Nanobody mutations against an archaeal 6-pyruvoyl tetrahydropterin synthase

Target, 6-pyruvoyl tetrahydropterin synthase: MRICVGVENLDFDAAHYTKGISDKCMNIHGHTFKVSVEVCGDIHQDTGMVIDFGILKNVLKKIINEYDHTIIVPKKDMDKIIIKGPFKSKIKVIDYPEATTEYIALDIAKRVKEELGLYVKVKLYEGSRNYVVVELD

Starting nanobody, numbered sequentially along its chain, as is the target: QVQLVESGGGLVQAGGSLRLSCAASGSISSLGIAGWYRQAPGKQRELVAAILRSGLIIYADSVKGRFTLSRDNAKNTVYLQMNSLKPEDTAVYYCNVLLRNYYWGQGTQVTVSS

Computed backbone of the complex, before any changes:
């Protein structure tokens, strides 16, 4: 039996670029990303829980903070980027071909799966209306 | 199966320190998600600290900066170093391991006098 528990509406602000179909996506641009995460498993008889919400919330906060206020870049580009200015330029590298919303969501899902060892479903909004869903079993 | 044996509890004055240990034995190859919960009289059991599968550690806000969780995978042992203890830390402390199932120790009493 699979019971899912989750945390909704965690936010992070990040910039990225992607090849896409249009050259416009290659410009570094930012979004507020909204992420909701579910994990699923059996209810444990001694606790009545799939997992402690305290653990779930804190794990998600720590993972999401890795992306917050960063430029998300694919691993292939990590050594090609030079940014100068009167500002900081923290980079989050993901090991995927592009920093699309799909691969960002997949990266988050794999990280949660690694920490908790449960079935994971991630819903990631880019802006207010567009979203990706990733499920890892 | 898996048995958890806690040690290190006792009576201490406010501002003092205690170190709790939890040794896991039985059919166990890893500690999974391991940590400590506590329960004060008349209150619900609450998470104190947990160490995750990757070694990532989380703490309850009430103990952050004062308590330090660690594990020794070779000994299948989890430690909770409790510093700057306060009377409100008084509780029974339970070791917990989540593998395929939850496993709990019997609990060890920590009493902090003012």
């Amino acid at each position: 039996m699979r019971i899912c528990v989750g945390v909704e509406n965690l936010d992070f602000d990040a910039a990225h670029y992607t090849k896409g179909i249009s050259d416009k996506c290659m410009n570094i641009h930012g979004h507020t990303f909204k992420v909701s995460v579910e994990v699923c498993g059996d209810i444990h008889q001694d606790t009545g829980m799939v997992i402690d919400f305290g653990i779930l919330k804190n794990v998600l906060k720590k993972i999401i903070n890795e992306y917050d206020h960063t430029i998300i870049v694919p691993k292939k580009d990590m050594d090609k980027i030079i940014i100068k200015g009167p500002f900081k330029s923290k980079i989050k590298v993901i090991d995927y071909p592009e920093a699309t919303t799909e691969y960002i969501a997949l990266d988050i899902a794999k990280r949660v799966k690694e920490e908790l060892g449960l079935y994971v479903k991630v819903k990631l909004y880019e802006g207010s209306r567009n979203y990706v869903v990733v499920e890892l079993d | 199966q898996v048995q958890l044996v806690e040690s290190g509890g006792g009576l201490v004055q406010a501002g003092g320190s205690l170190r709790l240990s939890c040794a896991a034995s039985g059919s166990i190859s890893s500690l999974g998600i391991a940590g400590w919960y506590r329960q004060a009289p008349g209150k619900q059991r609450e998470l104190v600290a947990a160490i995750l599968r990757s070694g990532l550690i989380i703490y309850a806000d009430s103990v952050k900066g004062r308590f330090t969780l660690s594990r020794d995978n070779a000994k299948n042992t989890v430690y909770l170093q409790m510093n700057s203890l306060k009377p409100e830390d008084t509780a029974v402390y339970y070791c917990n391991v989540l593998l395929r199932n939850y496993y709990w120790g019997q609990g060890t009493q920590v009493t902090v006098s003012s």

All structures and outcomes here are computed predictions, not laboratory measurements.

1. What do S54->T in the binder's CDR2 and Y102->H in its CDR3 do? Prediction: The mutant outperforms the starting design in silico and becomes the reference, on which further mutations are made. T54 keeps serine's hydrogen bond to target E115 and, with an extra methyl group, also packs against E114 and E115. Position 102 leaves target H44 and T47 to rest on M49 and hydrogen-bond to the V50 backbone. Either mutation could be responsible.

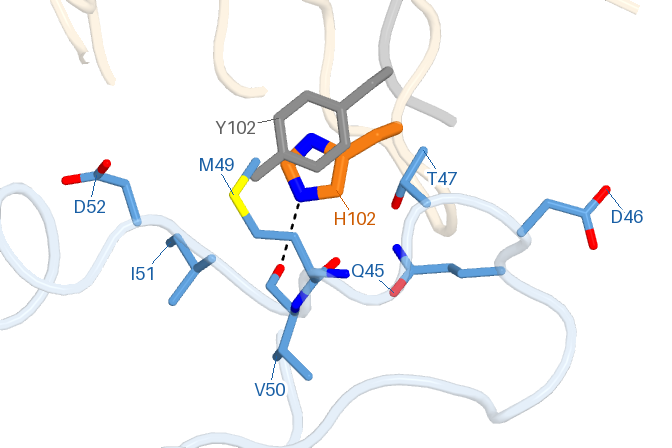
Y102->H near target T47, M49 and V50, with the old side chain gray, the new one orange and target residues blue. The close-ups each come from a single predicted structure, whose polar contacts are dashed; only those that persist from model to model count as bonds in the text.

2. How does the reference respond to L52->I and L56->M, both in CDR2? Prediction: The mutant ranks lower and is set aside. Both side chains leave target E115: I52 meets target V59 instead, while M56 lies against target N58 and K62. Binder R53 also loses its backbone hydrogen bond with E115, suggesting that the loop's fit around this glutamate matters.

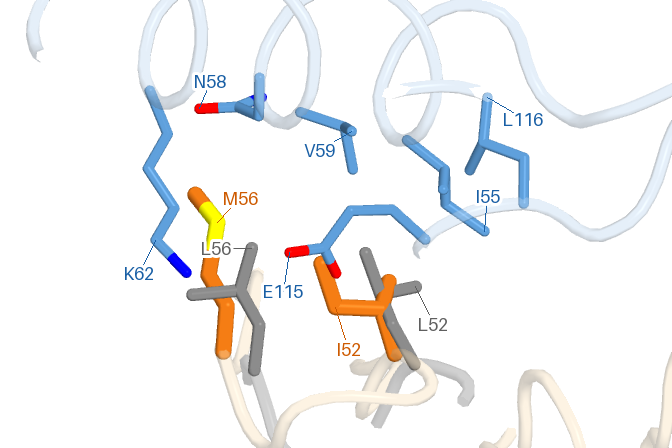
L52->I and L56->M beside target N58, V59, K62 and E115.

3. What follows from I33->M in CDR1 with L98->Q in CDR3? Prediction: This is a poorer predicted binder, so the reference stands. Position 33 trades target L116 for I55, while position 98 gives up target I51 and only grazes I55. The whole nanobody shifts on the target. Polar glutamine may suit this hydrophobic patch less than leucine does, though its effect cannot be separated from the methionine's.

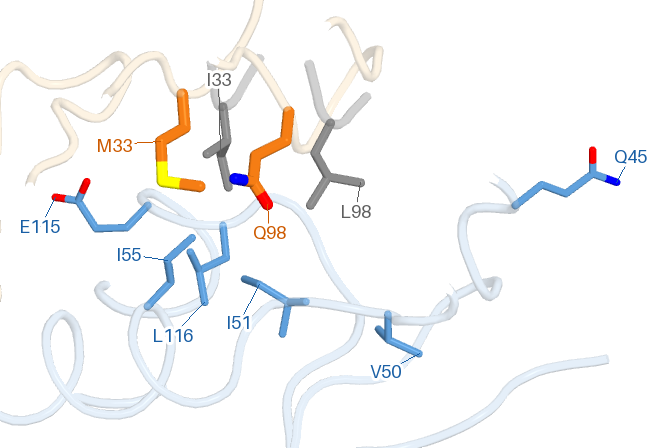
I33->M and L98->Q with target I51, I55 and L116.

4. What happens with T54->I in CDR2 and N101->F in CDR3? Prediction: The pair brings a large predicted loss and is dropped. The mutant cannot be placed reliably on the target, so its contacts are unknown. In the reference, T54 hydrogen-bonds to target E115 and N101 has no stable partner. Removing threonine's hydroxyl is a plausible cause, but the bulky phenylalanine may also interfere.

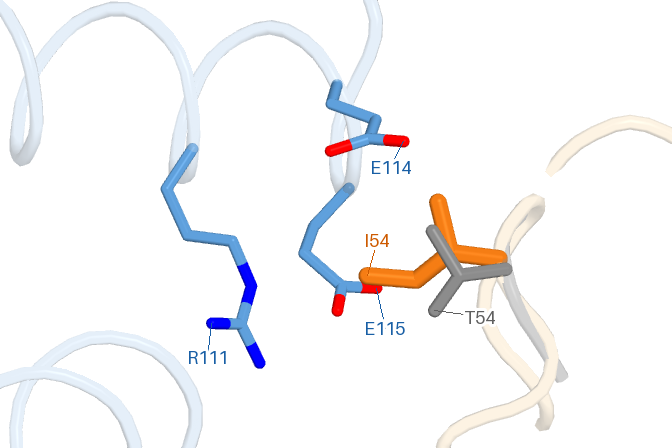
T54->I, laid onto the reference pose, near target R111, E114 and E115.

5. How do I58->L in CDR2 and L98->P in CDR3 fare? Prediction: The mutant ranks far lower, and neither mutation is kept. L58 preserves the packing against target I55 and N58 and adds K62. P98 loses hold of target I51, and binder H102 loses its bond to the target V50 backbone. Proline restricts the backbone and lacks an amide hydrogen, so it may distort the base of CDR3.

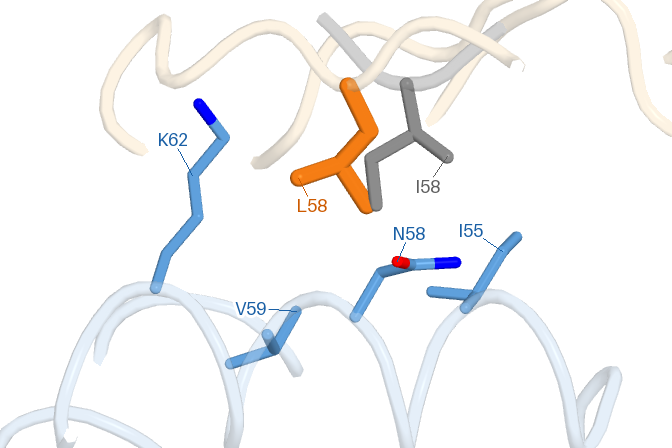
I58->L alongside target I55, N58, V59 and K62.

6. What if the same positions receive I58->T and L98->M? Prediction: The mutant underperforms heavily in silico and is discarded. In the reference, I58 covers target I55 and N58, and L98 covers target I51. Threonine is smaller and more polar than isoleucine, and methionine is more flexible than leucine. With no dependable model of the new complex, the contacts cannot say which difference matters.

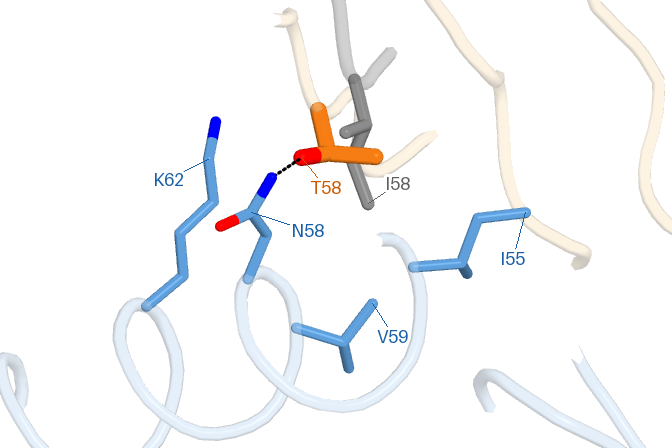
I58->T near target I55, N58, V59 and K62.

7. What does L56->R in CDR2 do alone? Prediction: It gives a predicted gain, and the mutant becomes the reference. Leucine simply rests against target K62 and E115. Arginine keeps the K62 packing, forms a salt bridge with E115 and hydrogen-bonds to target N58. Its positive charge sits close to that of K62, but the new polar interactions appear to outweigh any repulsion.

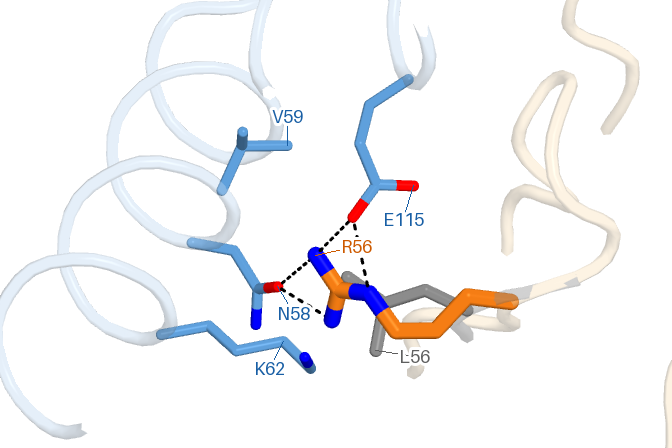
L56->R among target N58, V59, K62 and E115.

8. What does N101->R in CDR3 do alone? Prediction: The ranking is essentially unchanged, and the reference keeps N101. Asparagine only brushes target D42, and arginine finds no lasting contact. An opposite charge nearby evidently does not guarantee a salt bridge.

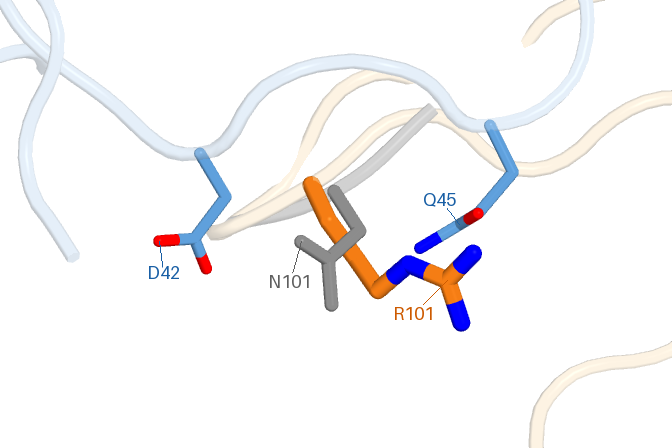
N101->R near target D42 and Q45.

9. What comes of R53->T in CDR2 together with H102->V in CDR3? Prediction: The result is a much poorer predicted binder, which is not retained. T53 hydrogen-bonds to the target backbone at E114 and E115 but lacks arginine's packing against L116 and G117. V102 scarcely reaches target M49 and loses histidine's bond to the V50 backbone. Both replacements are shorter, so lost reach at either site may be the cause.

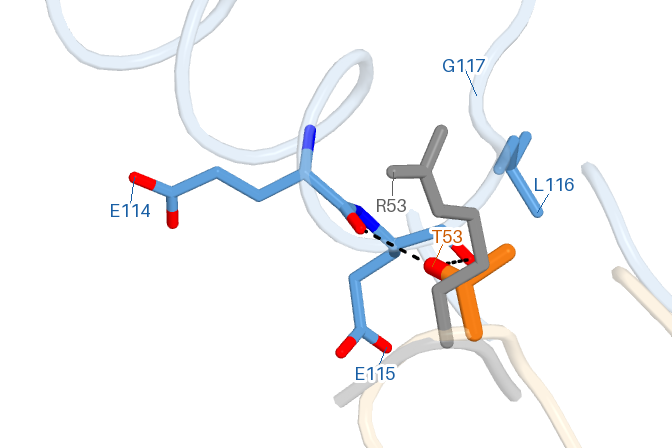
R53->T beside target E114, E115, L116 and G117.

10. How does R56->M in CDR2 compare with the reference? Prediction: It ranks far lower, so R56 stays. Methionine lies against target V59, K62 and E115, but makes neither the salt bridge to E115 nor the hydrogen bond to N58. Farther away, binder Y37, H102 and W104 lose contact with target M49. This single mutation suggests that position 56 needs arginine's charged, hydrogen-bonding tip as well as a long side chain.

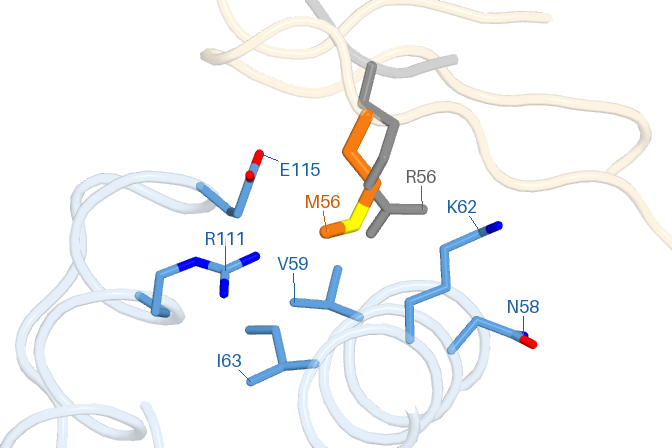
R56->M with target N58, V59, K62 and E115.

11. What is the effect of T54->D and R56->K in CDR2? Prediction: A large predicted loss leaves the reference in place. Binder T54 and R56 both engage target E115, and the mutant yields no trustworthy arrangement to compare with theirs. Aspartate would put a negative charge beside that glutamate, while lysine keeps the positive charge but offers less scope for hydrogen bonding. Either could contribute.

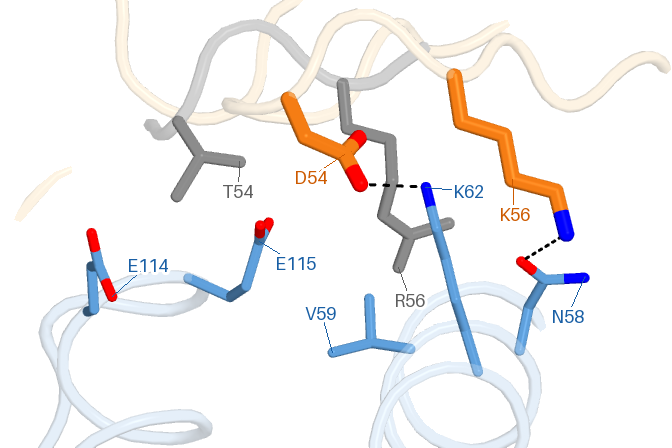
T54->D and R56->K near target N58, K62, E114 and E115.

12. Where do A50->P in CDR2 and L98->W in CDR3 leave the design? Prediction: It underperforms the reference by a wide margin in silico, and both mutations are dropped. P50 touches target I55 as alanine does, and W98 adds target V50 to the existing I51 contact. However, binder Y37, H102 and W104 all come away from target M49. The large indole or the rigid proline may disturb the neighbouring packing.

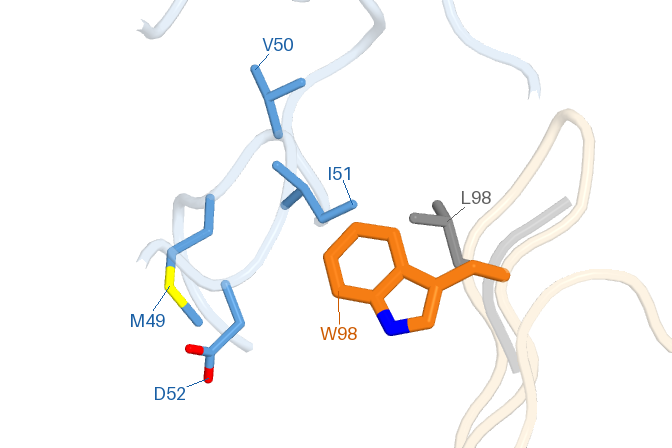
L98->W beside target M49, V50, I51 and D52.

13. What happens when CDR2 carries R56->G and I58->L? Prediction: This mutant is a far poorer predicted binder and is not kept. L58 meets target I55 and N58 just as isoleucine does. Glycine has no side chain to replace arginine's contacts with target N58, K62 and E115, and binder R53 loses its backbone bond with E115. Given mutant 10, removing the arginine is the likelier cause.

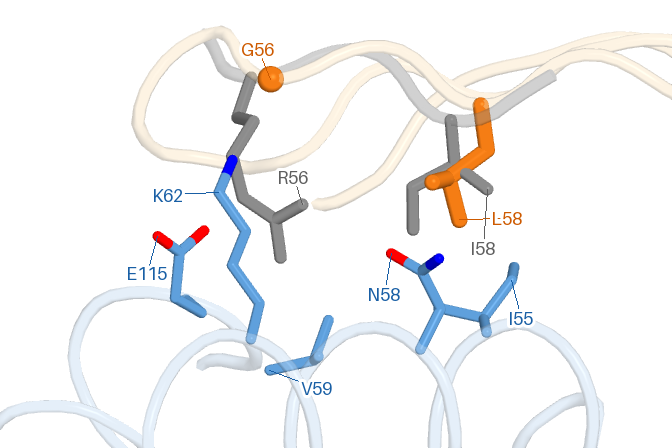
R56->G and I58->L with target I55, N58, K62 and E115.

14. How do L98->Q and R100->Y in CDR3 perform? Prediction: They rank far lower, leaving the reference unchanged. Q98 only skims target I51, where leucine packs, and binder L47 and A50 lose contact with target I55. Position 100 exchanges a marginal contact with target D42 for an equally faint one with H44. As in mutant 3, glutamine seems a poor match for the isoleucines, although again it is not tested alone.

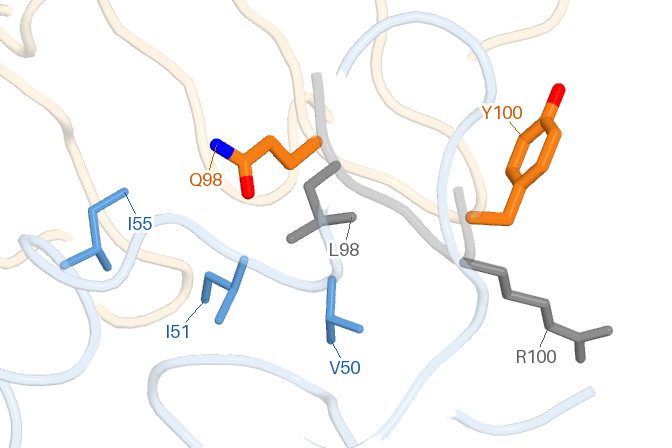
L98->Q and R100->Y with target V50, I51 and I55.

15. What results from L52->F in CDR2 with L98->P in CDR3? Prediction: The predicted loss is large, and the pair is set aside. Where L52 touches target E115, phenylalanine also reaches I55, V59 and L116. P98 moves from target I51 to I55, from which binder A50 and I58 withdraw. The ring may crowd its neighbours, or proline may reshape CDR3; the broader contact at 52 does not rescue this mutant.

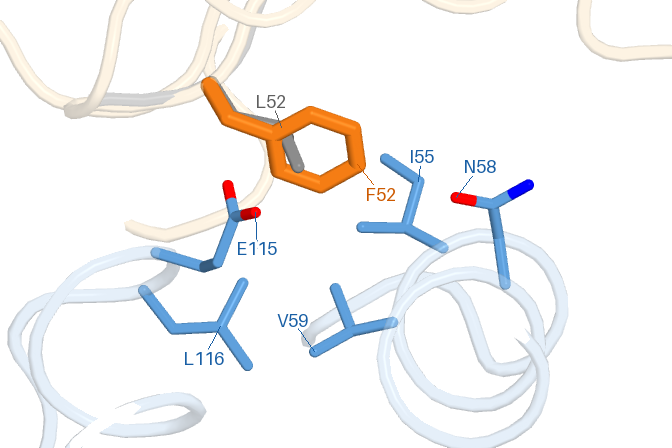
L52->F among target I55, V59, E115 and L116.

16. What do N101->R and H102->Y in CDR3 do together? Prediction: The mutant ranks higher and becomes the reference. R101 packs against target D42 and H44, where asparagine only grazes D42, and binder R100 gains a backbone hydrogen bond with D42. Y102 keeps target M49, adds I51, and bonds to the backbone of D52 instead of V50. Since N101->R alone is neutral, the gain probably comes from tyrosine or from the pairing. Binder Y37 loses target M49 here too, so that loss by itself is unlikely to explain earlier setbacks.

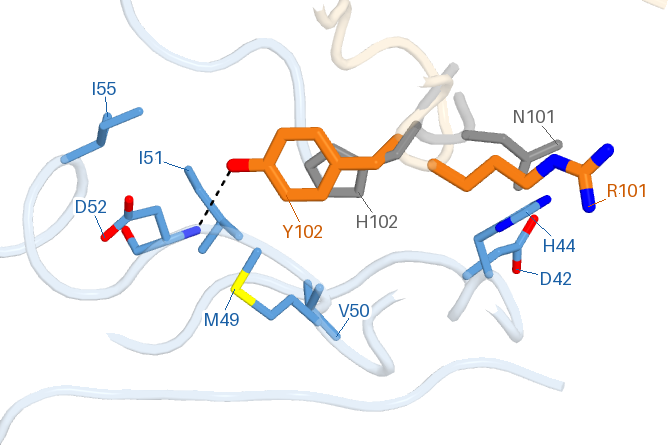
N101->R and H102->Y with target D42, H44, M49, I51 and D52.

17. What changes with R56->H in CDR2 and L99->M in CDR3? Prediction: The mutant underperforms in silico and is not carried forward. Histidine still rests on target K62, but the hydrogen bond to N58 and the salt bridge with E115 disappear. Position 99 hardly reaches target L118 with either side chain. The shorter, mostly uncharged histidine is therefore the more probable cause.

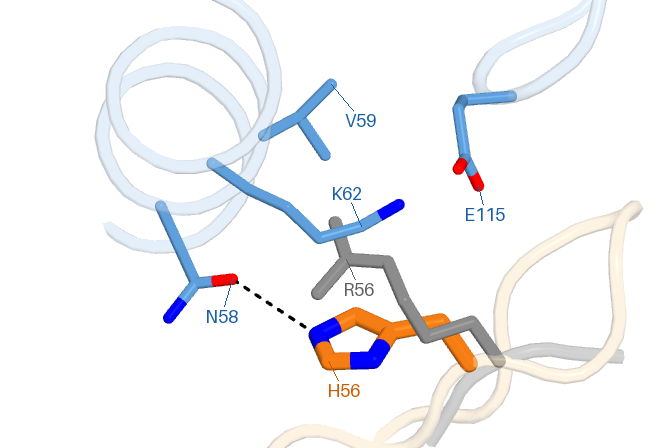
R56->H near target N58, V59, K62 and E115.

18. How does the design fare with I33->N in CDR1 and A50->I in CDR2? Prediction: It ranks far lower, and the reference holds. N33 replaces isoleucine's packing against target L116 with a hydrogen bond to that residue's backbone. I50 presses on target I55, which alanine now only brushes. The new bond may not repay the lost hydrophobic contact, or the extra bulk at 50 may fit poorly.

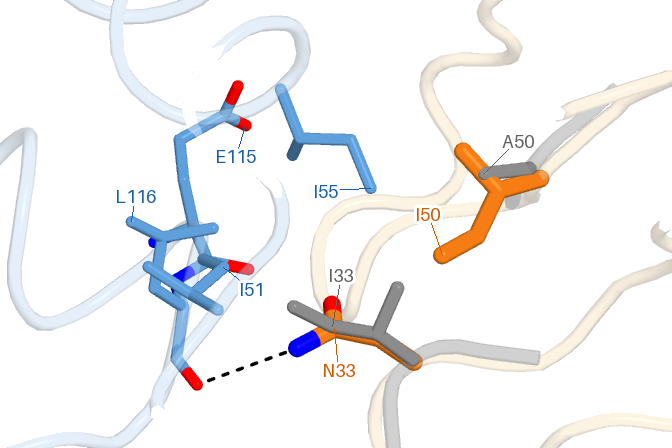
I33->N and A50->I beside target I51, I55, E115 and L116.

The best design overall is mutant 16, a far better predicted binder than the starting nanobody, with a confidently modelled interface. It carries S54->T, L56->R and N101->R, while position 102 has returned to its original tyrosine.

Final nanobody: QVQLVESGGGLVQAGGSLRLSCAASGSISSLGIAGWYRQAPGKQRELVAAILRTGRIIYADSVKGRFTLSRDNAKNTVYLQMNSLKPEDTAVYYCNVLLRRYYWGQGTQVTVSS

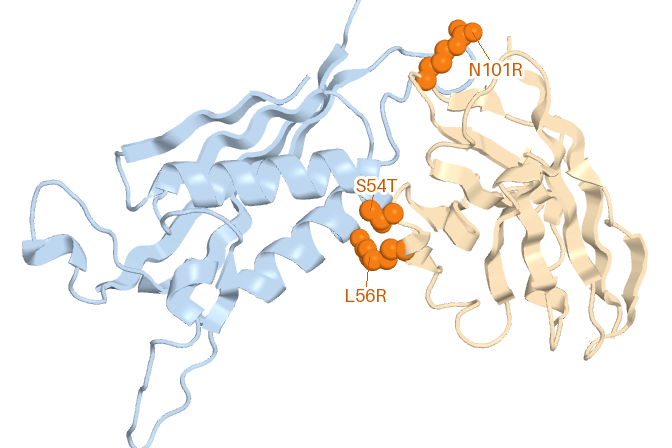
The whole final complex, with the target pale blue, the binder pale orange and side chains that differ from the start as orange spheres.

What does this target want from a binder? The predictions favor a CDR2 that surrounds target E115. The clearest evidence is for arginine at binder position 56, which pairs with that glutamate and hydrogen-bonds to target N58. Beside it, the preferred design has a small hydroxyl-bearing threonine at 54, leucine at 52, and an arginine at 53 that lies along target E115, L116 and G117.

For the hydrophobic surface, the predictions favor medium-sized, branched side chains: binder I33 on target L116, binder I58 on target I55, and binder L98 on target I51. In CDR3 they favor Y102 over target M49 and I51 in combination with R101, which joins binder R100 at target D42. The framework contributes as well, with Y37 meeting target D52 and W104 meeting target T47.

The predictions argue most directly against replacing R56. They also disfavor mutants that remove the hydroxyl at 54, shorten 53 and 102 together, enlarge A50, make 33 or 58 polar, or replace L52 or L98. Those warnings come from paired mutations, so the share of each position remains uncertain.